# Minibinder variants against SH2 domain-containing protein 2A

The target was SH2 domain-containing protein 2A from Passeriformes, possibly a single domain of it.

Target sequence: MDDERPLFSTFKPLGFWPAPASPSLPEDEERVALRARTRLWFEQTQAQRLGPEGELPSWFHGFISRREAEELLQDQPLGCFLVRFSESTVGFVLSYRGRDRCRHFVLDQQPDGRYVILGERSAHAELAQLLQHHSTAPVSPYQEFLTMPLPCTRVVLSPELELDDPVYSSSTRRDLQAENVYEQLPGDCS

Starting minibinder sequence: QDESDDVAEAYSDEQFEFMIDRIAEKNLEQMPQLSPKQRKRYKKEFLKFHRKNRKEFIRELDRNQ

All structures and outcomes described here are computed predictions, unverified by experiment.

## 1. A10L

Binder A10, in helix 1, rested against target P141. Applied to the starting design, A10L was predicted to favor binding. Leucine kept that contact and also reached target Y142, probably because its longer nonpolar side chain covered more of the two neighboring rings. This variant became the working design.

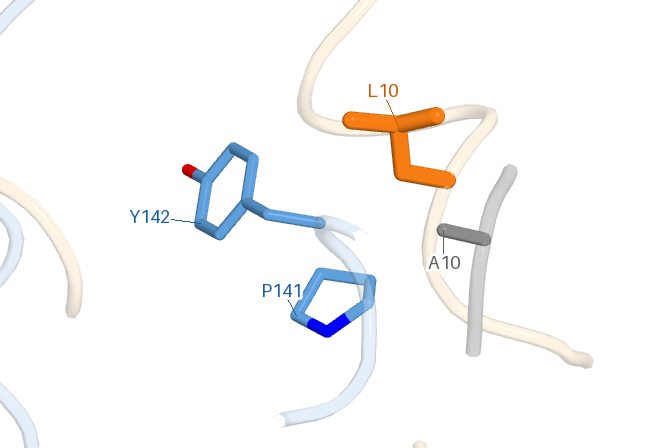
A10L beside target P141 and Y142, with the old side chain in gray, the new one in orange and target residues in blue. Each close-up shows one of several predicted models, with close polar atoms joined by dashes; some don't hold up in repeat predictions, and the text doesn't count them.

## 2. L10P/F49W/D62P

Binder L10 lay against target P141 and Y142, F49 in helix 3 touched target P13, and the backbone of D62 in helix 4 hydrogen-bonded to target R66. For this binder, L10P/F49W/D62P was predicted to hinder binding severely. The model found no reliable placement on the target. Proline lacks the amide hydrogen that helices depend on, so distorted helices were a possible cause, though the bulkier tryptophan could also have contributed. The variant was dropped.

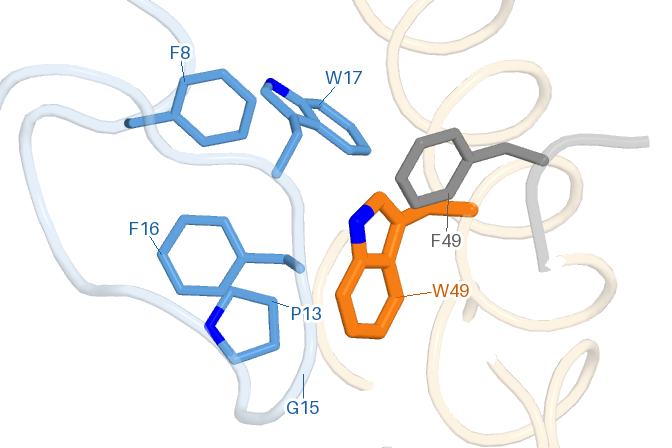
F49W with target F8, P13, G15, F16 and W17.

## 3. D2E

Binder D2, at the start of helix 1, had no lasting contact with the target. The modelled interface after D2E was plausibly less stable. Glutamate found no partner either. Elsewhere, binder E14 packed against target R121 and binder K37 formed a salt bridge with the target's own D2, while binder L10 lost target Y142. These mixed changes did not clearly explain the result, and the working design stayed as it was.

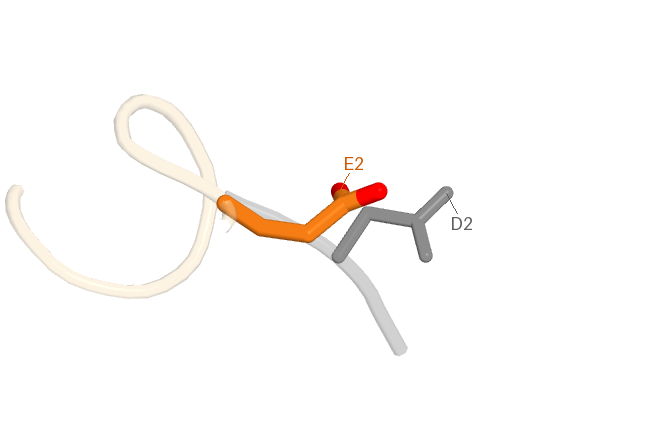
D2E, with no target residue near enough to be drawn.

## 4. R22I

Binder R22, in helix 2, formed a salt bridge with target D108. Applied to the working design, R22I was predicted to disfavor binding strongly. Isoleucine lay against target L118, but the salt bridge was gone, and binder Q38 lost its contact with target L7. A short hydrocarbon probably could not replace arginine's long reach and polar grip on the aspartate. Arginine was retained.

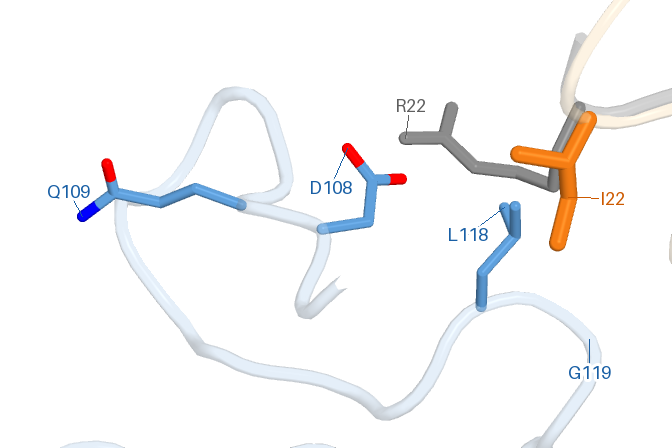
R22I with target D108, Q109, L118 and G119.

## 5. F18Y

Binder F18, in helix 2, lay along the target loop of G119, E120 and R121. For this binder, F18Y was predicted to help binding. Tyrosine hydrogen-bonded to target D108, and binder Q15 gained a hydrogen bond to the backbone of target G119, although binder K26 lost its salt bridge to D108. The added hydroxyl likely suited this polar patch while preserving the aromatic ring. F18Y joined A10L in the working design.

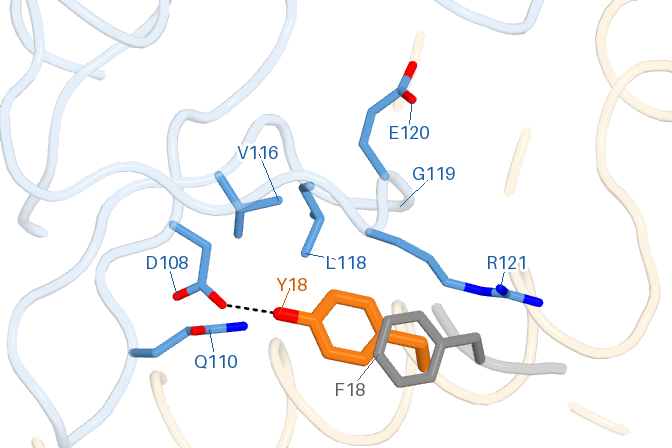
F18Y with target D108, Q110, V116 and L118 through R121.

## 6. Q15F/R41K/L61K

Binder Q15, in helix 2, hydrogen-bonded to target S140 and the backbone of G119. Binder R41 in helix 3 grazed target L7, and L61 in helix 4 grazed target F16, W17 and L118. The modelled interface after Q15F/R41K/L61K was plausibly far less stable, and no dependable binding position emerged. Phenylalanine cannot make glutamine's side-chain hydrogen bonds, and lysine at 61 may have brought charge to a nonpolar patch, but the effects could not be separated. None of these mutations was kept.

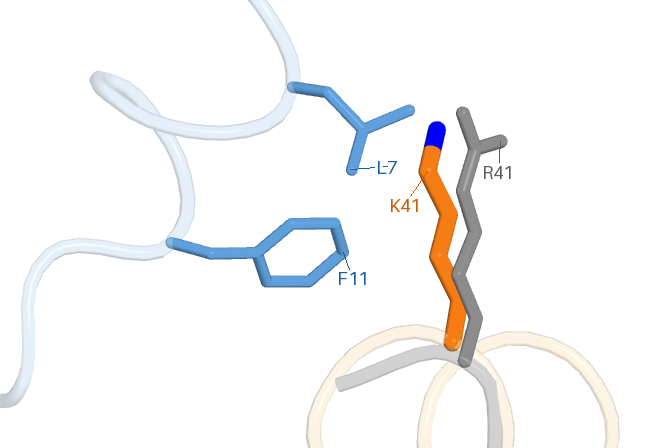
R41K, overlaid on the earlier design's pose, with target L7 and F11.

## 7. R22I/R41K/F57Y

Binder R22 packed against target D108 and L118, formed a salt bridge with D108 and hydrogen-bonded to the backbone of Q109. Binder R41 brushed target L7, while F57 in helix 4 had no consistent partner. Applied to the working design, R22I/R41K/F57Y was predicted to disfavor binding strongly. The binder could not be placed with confidence. R22I had already fared poorly alone, making it a likely contributor, while the roles of the other two remained unknown. The variant was discarded.

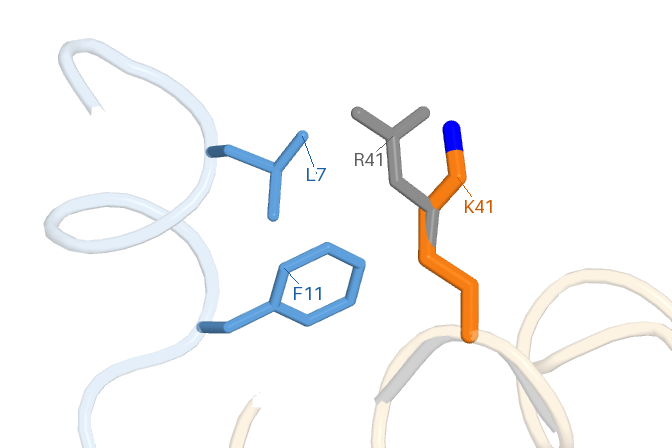
R41K in this variant, superimposed on the earlier design's pose, near target L7 and F11.

## 8. D62G

Binder D62, near the end of helix 4, hydrogen-bonded through its backbone to target R66. For this binder, D62G was predicted to hinder binding greatly. Glycine preserved that bond, but the binder's terminal Q65 lost hydrogen bonds to target R66 and H104 and its packing against F105. Glycine's flexibility may have loosened the helix end without supplying any replacement contact. Aspartate stayed.

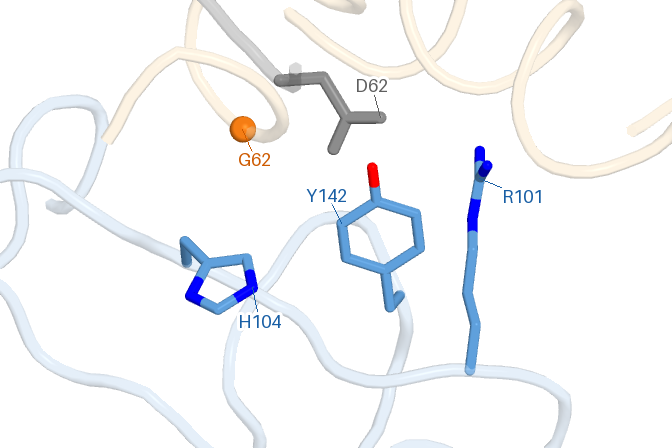
D62G with target R101, H104 and Y142.

## 9. R22K

Binder R22 engaged target D108, L118 and the backbone of Q109. The modelled interface after R22K was plausibly much less stable. Although the positive charge remained, the model settled on no convincing arrangement. Together with R22I, this suggested that the site needed arginine's flat guanidinium group, which can donate hydrogen bonds in several directions, and that charge alone was insufficient. The working design was unchanged.

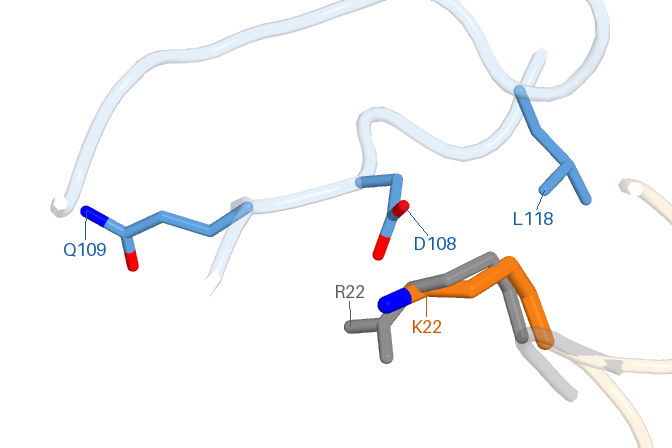
R22K with target D108, Q109 and L118.

## 10. Q38I

Binder Q38, in helix 3, made no persistent target contact. Applied to the working design, Q38I was predicted to disfavor binding. Isoleucine packed against target F8, so a new hydrophobic contact did not guarantee a gain. The contacts did not account for the decline, though a β-branched side chain may have suited the helix less well. Glutamine was kept.

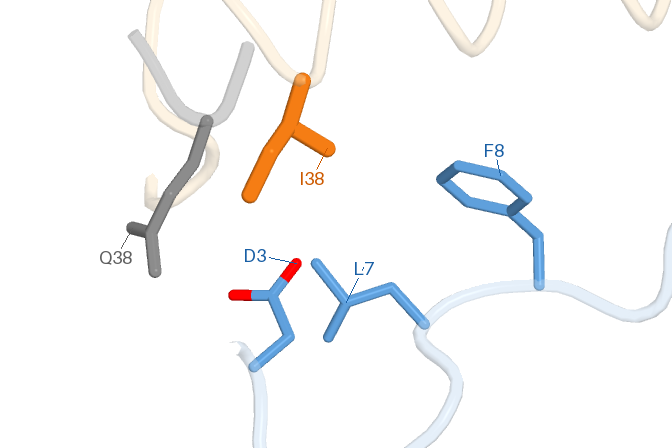
Q38I with target D3, L7 and F8.

## 11. N27R/E60K/D62I

Binder N27, in helix 2, only skimmed target F16. In helix 4, E60 had no regular partner, and the backbone of D62 bonded to target R66. For this binder, N27R/E60K/D62I was predicted to hinder binding. The binder shifted on the target, and isoleucine kept the backbone bond, but neither new basic residue found a stable contact. The shift toward positive charge may have been unhelpful, though no single mutation could be blamed. The variant was set aside.

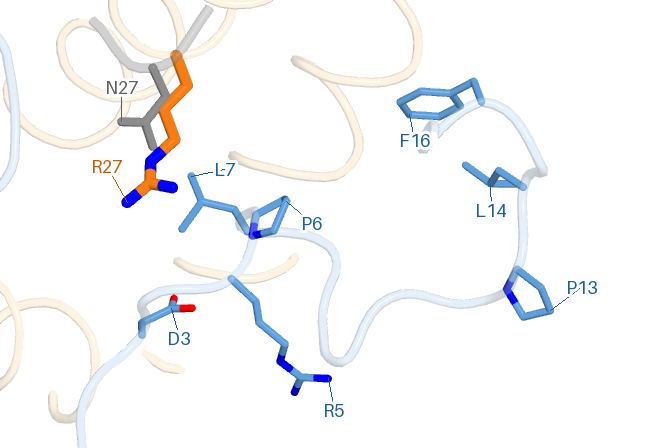
N27R with target D3, R5, P6, L7, P13, L14 and F16.

## 12. E56A

Binder E56, in helix 4, did not consistently touch the target. The modelled interface after E56A was plausibly far less stable. Alanine made no lasting contact either, which left this large effect unexplained. Glutamate remained in the working design.

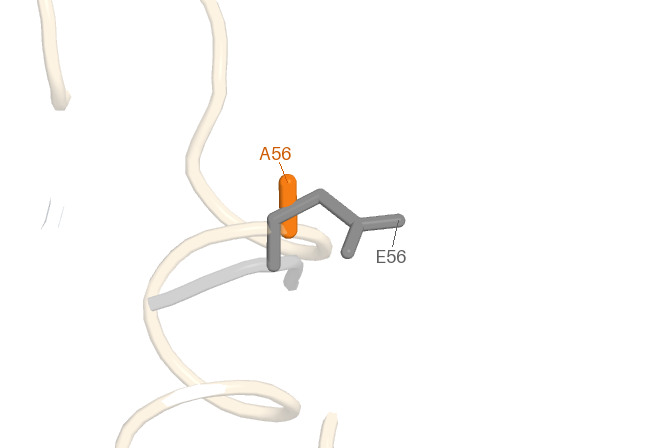
E56A, with no target residue within drawing range.

## 13. R63S

Binder R63, in helix 4, made a backbone hydrogen bond to target R66. Applied to the working design, R63S was predicted to disfavor binding. Serine kept the bond, but the binder moved. Its F46 met target W17 and its L61 met target L118, while its Q65 lost contacts with target R66, H104 and F105. Serine's weaker helix preference may have unsettled the terminus more than the new packing repaid. The mutation was not carried forward.

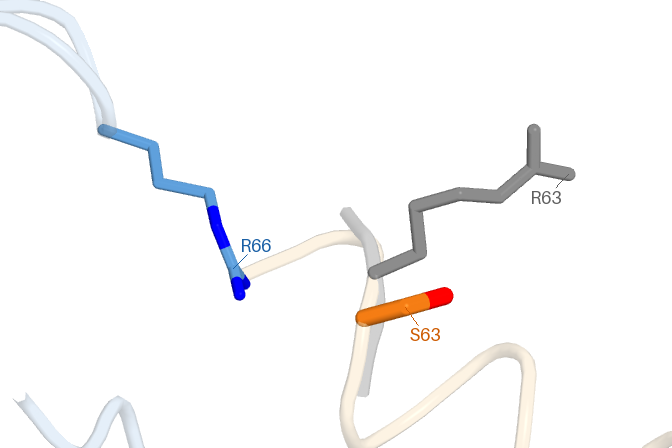
R63S with target R66.

## 14. F57L

Binder F57, in helix 4, had no sustained target contact. For this binder, F57L was predicted to hinder binding. Leucine just grazed target F16, and the binder changed position. Binder K26 regained its salt bridge to target D108, and binder N27 packed against target L14 and bonded to its backbone, but Q65 again lost the same contacts. The aromatic ring may have supported the binder's own helix packing, though the contacts gave no clear answer. Phenylalanine was retained.

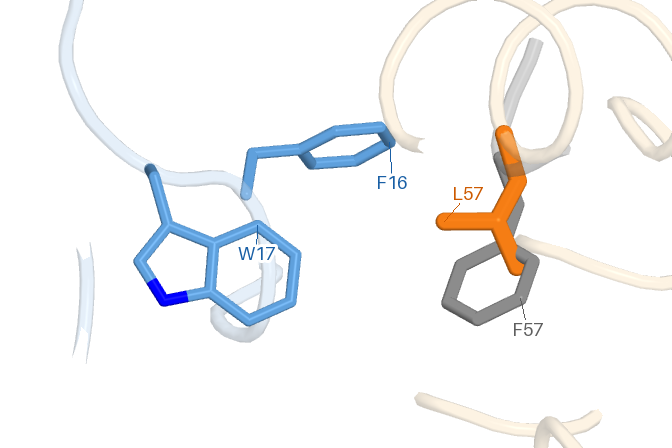
F57L with target F16 and W17.

## 15. D2E/E60W/L61Y

Binder D2 in helix 1 and E60 in helix 4 lacked steady partners, while L61 lightly touched target F16, W17 and L118. The modelled interface after D2E/E60W/L61Y was plausibly more stable. W60 lay across target L14, G15 and F16. Y61 packed against target F105, V106 and L118 and hydrogen-bonded to the backbones of V106 and L118. In the shifted pose, binder K26 paired with target D108 and binder N27 engaged target P13 and L14.

Binder Q65 lost the same contacts as in several poorer variants, so that loss was evidently tolerable here. The aromatics probably compensated by covering nonpolar surface, since E2 still had no partner and D2E had fared worse alone. Neither aromatic was tested separately. All three mutations were carried forward.

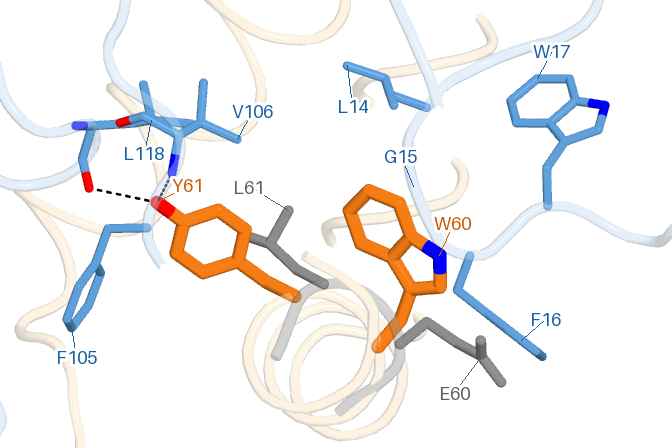
E60W and L61Y with target L14 through W17, F105, V106 and L118.

## The overall best design

The best design carried D2E/A10L/F18Y/E60W/L61Y. It was predicted to bind far better than the start, with a confidently modelled interface.

Final sequence: QEESDDVAELYSDEQFEYMIDRIAEKNLEQMPQLSPKQRKRYKKEFLKFHRKNRKEFIRWYDRNQ

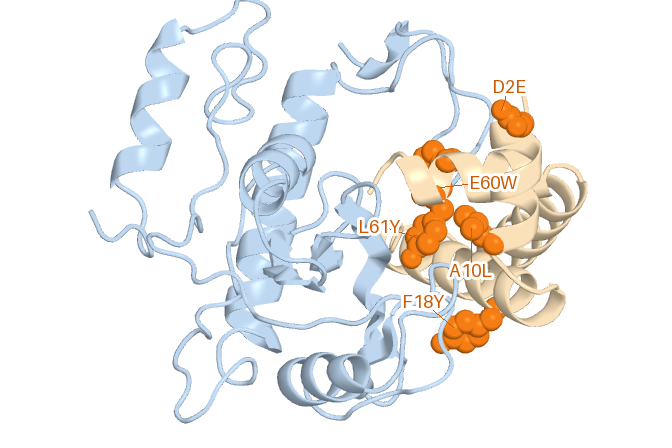
The final complex, with the target in pale blue, the binder in pale orange and side chains differing from the start as orange spheres.

## What the predictions favored

In helix 2, the predictions favored arginine at binder position 22, facing target D108, Q109 and L118. Tyrosine was preferred to phenylalanine at 18, where it ultimately bonded to target Q110 and packed against L118. Around these, the best design used charged E14 and K26 for target R121 and D108, polar Q15 for target G119 and S140, and nonpolar M19 and I23 for target L118.

In helix 1, leucine at 10 suited target P141 and Y142. In helix 4, tryptophan at 60 and tyrosine at 61 were favored as part of one combined change, covering target L14 to F16 and F105, V106 and L118. Aromatic F46 and F49 in helix 3 covered target W17. Binder E56, F57, D62 and R63 were best left alone, and in the final pose D62 paired with target R101.

The predictions argued against isoleucine or lysine at binder 22, isoleucine at 38, and glycine or serine near the end of helix 4. Helical prolines and added basic residues were also suspect, though tested only in combinations. Even positions without a steady target contact were not always safe to change.